A glutamate on an exposed loop, one of three acidic residues close together in sequence, marks one end of this site on a reactive intermediate/imine deaminase from a Marinimicrobia bacterium. The rest is mostly polar helical surface. The binder is a nanobody, numbered sequentially along its chain. All structures and binding outcomes here are computed predictions, and none comes from an experiment.

Target sequence: MPKEVHHPAGSHVAGPYSPAVSAGDLVFTAGQVPLDPETGKLVEGDFKTRVRQTLDNLSNLLQSAGSSMDQAVKVTVYLTDLSRFAEINKVFSDYFPKEPPARSAVQVSKLPLDADIEIECIAVRKK

Starting nanobody: DVQLVESGGGLVQPGGSLRLSCAASESTFEHYAMAWYRQGPGEQRELVAVIFLVGFGNYADSVKGRFTISRDNAKNMVYLLMSNLRPEDTAVYYCNRRSSGPWGQGTQVTVSS

Structure prediction before any mutation:
């Protein structure tokens, strides 16, 4: 199956990687951080606001790759403070109200741009 | 792809209120965060308010507590309720889906005594 790279306008990459890559029916995204698309800086606000911005960034990326949030099959959450797990769940219930994807959540020592959350996704393309 | 039509602007006295509306042309509306922007005379366009996919609003410091953004996905509409308006809120107001794209004509808000 041929590999396709998706590089939507306004995506922020900080190195030699693609924002999203598809192979056949599957889309693989780079990890998304809570960047404000207007400023290119991490969005201000509480932790839930940063989770929402991260998921909206992910949604925009999936749309550009011919997919959507409701087509997500696996989501991996990296965070610097796992004690915030309940806040993650609260936001995720709004974004995935029906048939949520498989999920991993793991605490890490540091994330790019000193972010407190990063989310990556595997999704199925729309046919 | 998407056409956006802003309305609801007008002349209002300081301290007044106005409700702006944005009609989006198509069904992909529900998959994007939406935002209101404004451009004052001789100024660059600036972000005023964002509404996330799931209906939560986030605001520029200059309008916090005075403006409320909302959306109706069934009608493909975004709203901006502006309260306690000030002369510095005078601008053309635009809505858009936070990606590059064509801008509508906007709707003029003038706050003057």
């Amino acid at each position: 199956m041929p590999k396709e790279v998706h590089h939507p306008a306004g995506s922020h990459v900080a190195g030699p990687y693609s924002p999203a890559v598809s192979a056949g029916d599957l889309v693989f995204t780079a990890g998304q951080v809570p960047l404000d698309p207007e400023t290119g800086k991490l969005v201000e606000g509480d932790f839930k606001t940063r989770v929402r911005q991260t998921l909206d960034n992910l949604s925009n990326l999936l749309q550009s790759a011919g997919s959507s949030m409701d087509q997500a099959v696996k989501v991996t959450v990296y965070l610097t403070d796992l004690s915030r797990f309940a806040e993650i769940n609260k936001v995720f219930s709004d974004y995935f109200p029906k048939e949520p994807p498989a999920r991993s959540a793991v605490q890490v020592s540091k994330l790019p741009l000193d972010a407190d959350i990063e989310i990556e996704c595997i999704a199925v393309r729309k046919k | 792809d998407v056409q956006l039509v802003e309305s609801g602007g007008g002349l209002v006295q300081p301290g007044g209120s106005l409700r702006l509306s944005c009609a989006a042309s198509e069904s992909t509306f529900e998959h994007y965060a939406m935002a209101w922007y404004r451009q004052g005379p001789g100024e660059q366009r600036e972000l005023v308010a964002v509404i996330f996919l799931v209906g939560f609003g986030n605001y520029a410091d200059s309008v916090k507590g005075r403006f409320t953004i909302s959306r109706d996905n069934a009608k493909n509409m975004v709203y901006l309720l502006m309260s306690n308006l000030r002369p510095e809120d005078t601008a053309v107001y635009y809505c858009n889906r936070r990606s590059s794209g064509p801008w509508g004509q906007g709707t003029q808000v003038t706050v003057s005594s």

At the start, the binder's R98 in CDR3 and framework Y37 meet the target's loop at E38. The binder's CDR2 lies against the target's T49, R52, Q53, D56, D94 and Y95, and its CDR1 reaches S59 and Q63. Each trial alters the current lead, initially this design, and is compared with it. Replacements are always in the binder.

Trial 1 makes R98→S, and predicted affinity decreases sharply. The arginine forms salt bridges with the target's D36 and E38, rests on P37 and hydrogen-bonds to Q53. Serine is short and neutral, which probably explains why the variant has no reliable docked position.

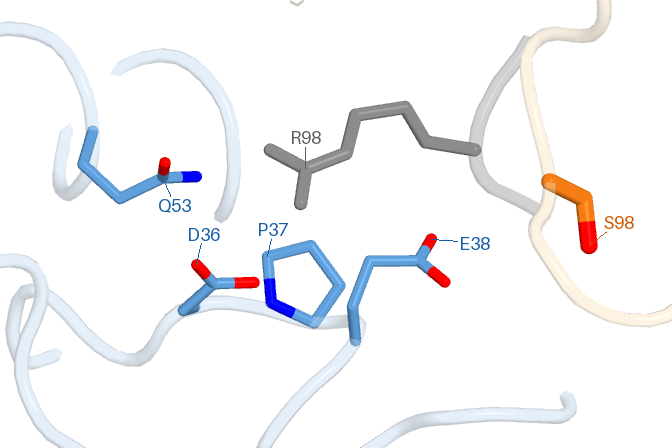
R98→S, overlaid on the earlier pose by target D36, P37, E38 and Q53, with the old side chain gray, the new one orange and target residues blue. In every panel, a dashed line is a polar contact in that particular model; the discussion ignores those that don't recur across predictions.

Trial 2 pairs F29→L with H31→Y in CDR1. Predicted affinity decreases. Y31 keeps histidine's contacts with the target's S59 and Q63 and adds S68, while neither residue at position 29 touches the target consistently. The contacts do not explain the loss.

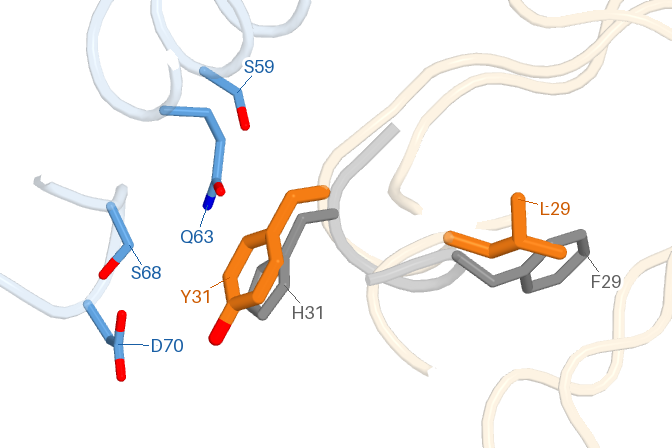
H31→Y and F29→L, with target S59, Q63, S68 and D70.

In trial 3, Y32→Q and F52→H bring a large decrease in predicted affinity. The binder's Y32 lies against the target's Q63, and its F52 covers T49, R52, Q53 and D56. Both replacements are smaller and more polar, and the binding arrangement becomes uncertain. Either could be responsible.

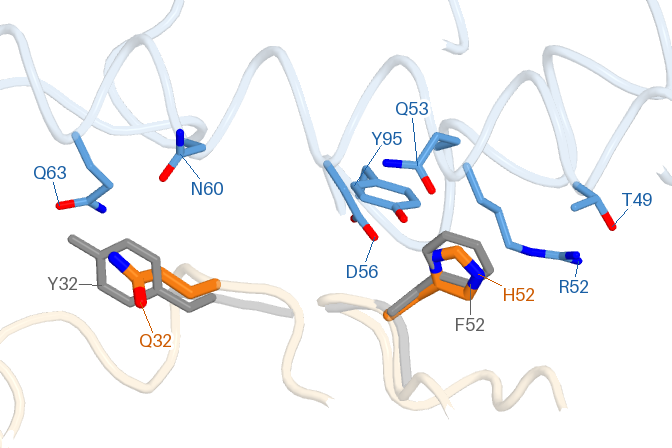
F52→H and Y32→Q, with target T49, R52, Q53, D56 and Q63.

Trial 4 combines H31→Y with F56→E, and predicted affinity increases. Y31 retains the backbone hydrogen bond to the target's S59, touches Q63, S68 and M69, and hydrogen-bonds to D70. In CDR2, E56 lies against the target's R52 as phenylalanine did. Its charge may suit that neighbor, though no salt bridge appears. The pair shares the credit and enters the current lead.

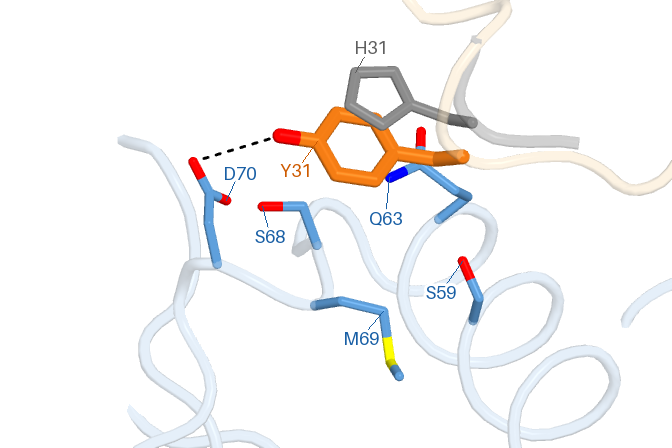
H31→Y, with target S59, Q63, S68, M69 and D70.

With N58→Y and R98→S in trial 5, predicted affinity decreases steeply. The binder's N58 only grazes the target's V43, E44 and T49, and the variant cannot be placed with confidence. R98→S had this effect alone, so little is learned about the tyrosine.

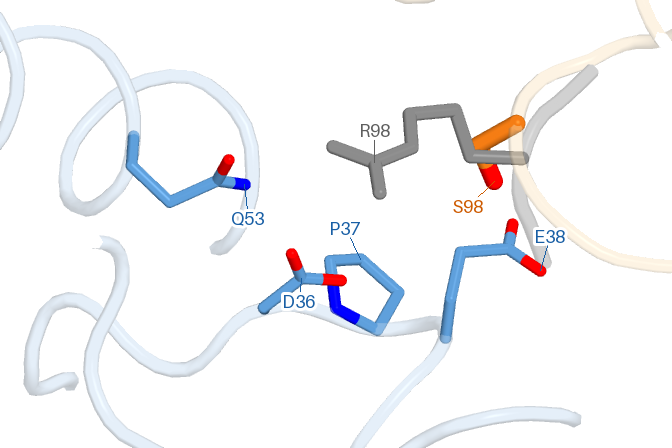
R98→S, overlaid on the earlier pose by target D36, P37, E38 and Q53.

Trial 6 introduces Y31→P and F52→W. The decrease in predicted affinity is large, and no dependable complex emerges. Proline constrains the backbone and cannot reach as tyrosine does, while tryptophan may crowd the target's helix around R52. Their effects cannot be separated.

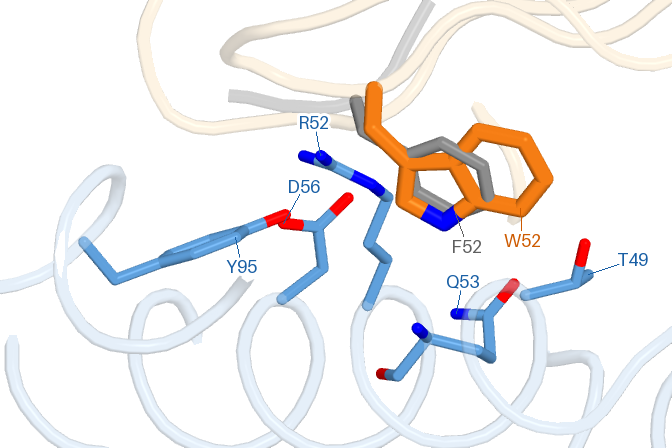
F52→W, with target T49, R52, Q53, D56 and Y95.

Trial 7 makes L53→I in CDR2, and predicted affinity increases. Both residues form a backbone hydrogen bond to the target's D56 and sit against D56 and Y95. Elsewhere, the binder's R98 loses its hydrogen bond to the target's Q53. The contacts show no reason for the gain, though isoleucine's branching near the backbone might steady the loop. I53 joins the current lead.

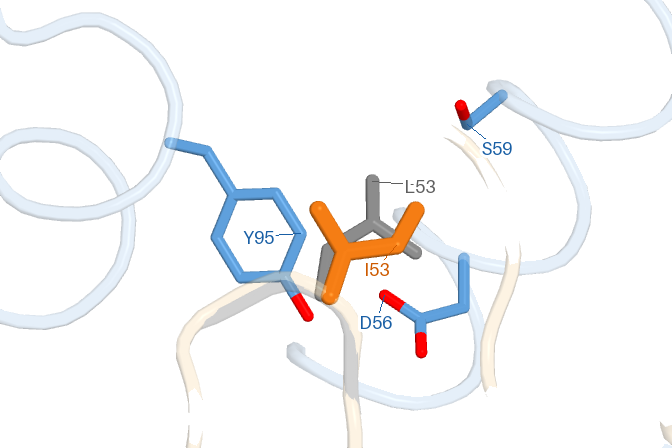
L53→I, with target D56, S59 and Y95.

In trial 8, I53→L and V54→A decrease predicted affinity. Leucine keeps the backbone bond to the target's D56 but now nestles only against Y95, and the binder's R98 regains its bond to Q53. Alanine touches the target's D94 and Y95 as valine did. Undoing the previous replacement is a plausible cause.

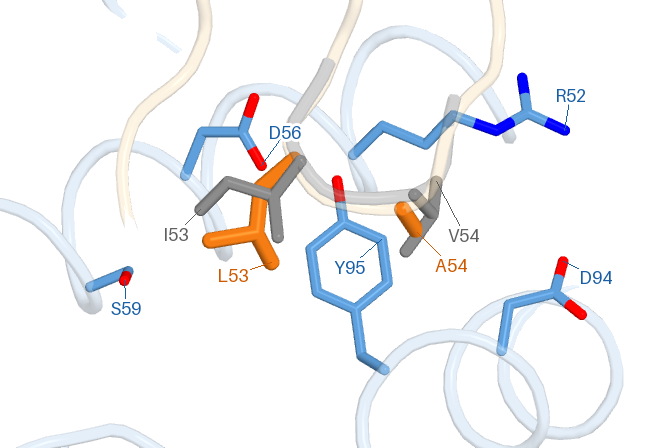
I53→L and V54→A, with target D56, D94 and Y95.

Trial 9 makes R98→Q, and predicted affinity decreases greatly. Glutamine touches the target's P37 and hydrogen-bonds to Q53, but both salt bridges vanish. The binder's Y37 also switches its hydrogen bond from E38 to D36. A neutral amide seems a poor substitute for charge beside this acidic loop.

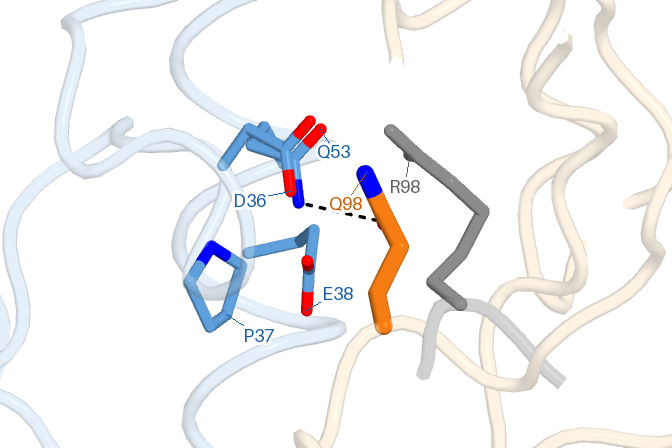
R98→Q, with target D36, P37, E38 and Q53.

Trial 10 joins Y31→R to R98→K. Predicted affinity decreases. R31 gives up the target's S59, S68 and D70, makes a backbone hydrogen bond to Q63, and brings positive charge near the target's K126. K98 keeps both salt bridges but leaves P37. Either replacement may contribute.

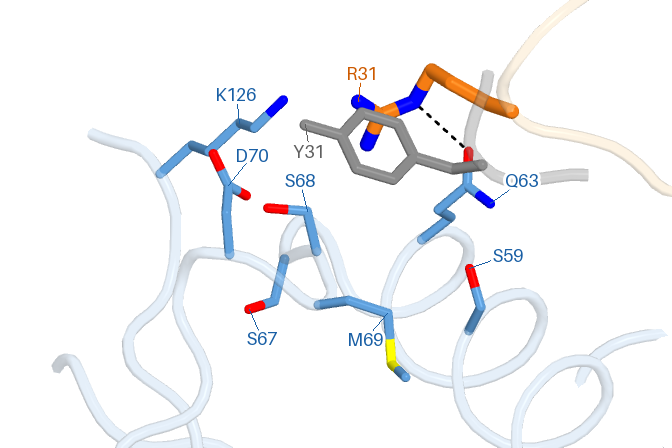
Y31→R, with target S59, Q63, S68, D70 and K126.

Trial 11 makes R98→K alone, and predicted affinity decreases. Lysine touches the target's P37 and E38 but here forms a salt bridge only with D36. Charge is apparently not everything: arginine's broad guanidinium group may span two carboxylates more readily.

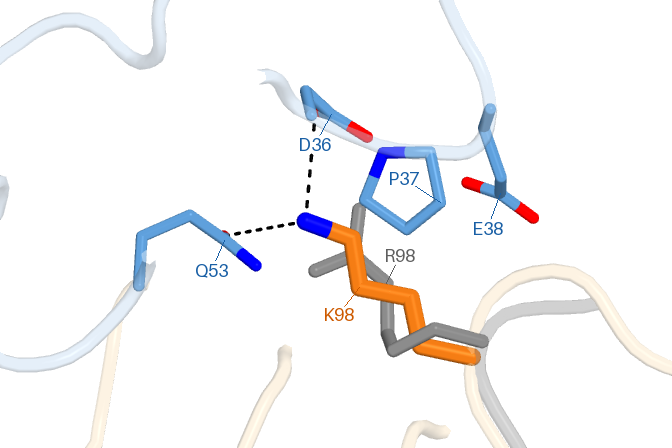
R98→K, with target D36, P37, E38 and Q53.

With T28→N and V54→A in trial 12, predicted affinity increases. In CDR1, threonine merely brushes the target's Q63 and K126, whereas asparagine settles against Q63 and hydrogen-bonds to it. A54 preserves the contacts with the target's D94 and Y95. The new bond is a likely contributor, although it is not isolated. The current lead takes both replacements.

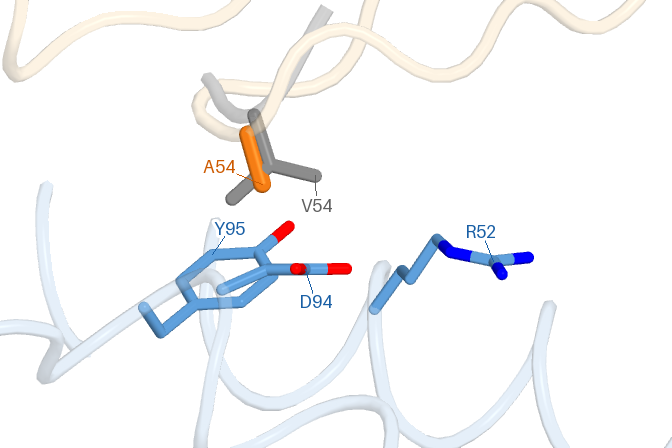
V54→A, with target R52, D94 and Y95.

Trial 13 brings Y32→F and R98→Y, and predicted affinity decreases. F32 stays on the target's Q63 and adds N60. Y98 hydrogen-bonds to the target's D36 and Q53 and lies against P37 and E38. The missing salt bridges probably outweigh these contacts, though position 32 may also matter.

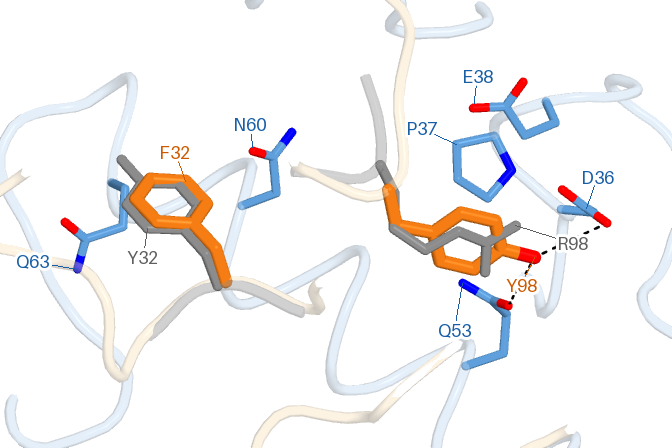
R98→Y and Y32→F, with target D36, P37, E38, Q53, N60 and Q63.

In trial 14, A33→H and I53→Q cause a large decrease in predicted affinity, leaving the docking uncertain. The binder's A33 just skims the target's D56, so histidine may lack room. Glutamine puts a polar group where isoleucine meets the target's Y95. Either could disturb the fit.

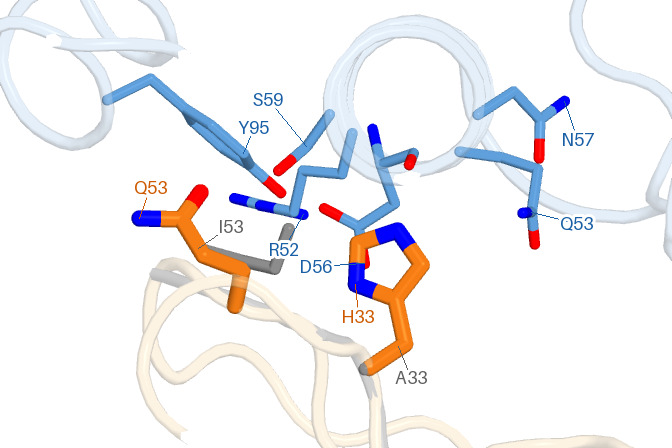
I53→Q and A33→H, overlaid on the earlier pose by target R52, D56 and Y95.

Trial 15 combines Y31→S with R98→T. Predicted affinity decreases sharply, with no trustworthy pose. Both side chains are much shorter, presumably giving up the target's M69 and D70 at one end of the site and the acidic loop at the other.

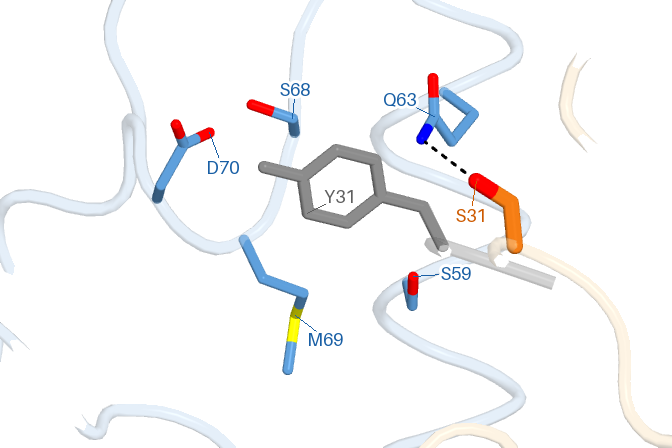
Y31→S, with target S59, Q63, S68, M69 and D70.

Trial 16 makes R98→F, and the decrease in predicted affinity is large. The ring lies against the target's D36, P37 and E38, but the salt bridges and the hydrogen bond to Q53 are gone. Covering carboxylates without a polar partner is likely costly, which may also explain the milder loss in the variant carrying Y98.

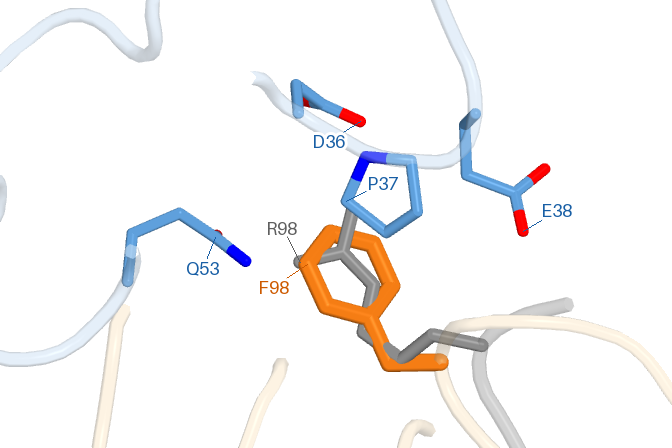
R98→F, with target D36, P37, E38 and Q53.

In trial 17, Y31→F leaves predicted affinity essentially unchanged. Phenylalanine keeps the backbone bond to the target's S59 and touches Q63, S68, M69 and D70, losing the hydrogen bond to D70. The hydroxyl thus appears dispensable. The current lead keeps tyrosine.

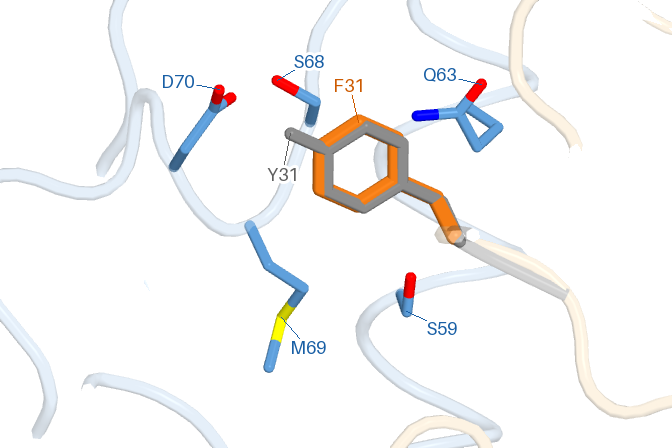
Y31→F, with target S59, Q63, S68, M69 and D70.

The best design comes from trial 12 and carries T28→N, H31→Y, L53→I, V54→A and F56→E. Its interface is modelled with confidence, and its predicted affinity is far above that of the start.

Final nanobody: DVQLVESGGGLVQPGGSLRLSCAASESNFEYYAMAWYRQGPGEQRELVAVIFIAGEGNYADSVKGRFTISRDNAKNMVYLLMSNLRPEDTAVYYCNRRSSGPWGQGTQVTVSS

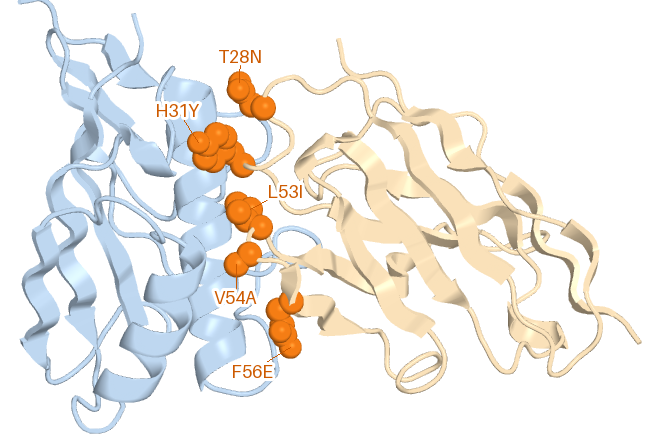
The final complex, with the target pale blue, the binder pale orange and side chains that differ from the start as orange spheres.

Against this target, the predictions most clearly favor arginine at binder position 98, paired with the target's D36 and E38, with the binder's Y37 also engaging E38. Lysine does less well, and every variant with a neutral residue there loses predicted affinity.

In CDR2, they favor isoleucine over leucine at position 53, against the target's D56 and Y95. The binder's F52 is worth keeping, although its replacements were tried only in pairs. Alanine suffices at binder position 54, and glutamate at 56 is compatible with the target's R52.

In CDR1, they favor tyrosine or phenylalanine at position 31, spanning the target's Q63 to D70, with the binder's N28 and Y32 meeting Q63. On the weaker evidence of paired replacements, they argue against proline, serine or arginine at binder position 31, histidine at 33, and glutamine at 32 or 53.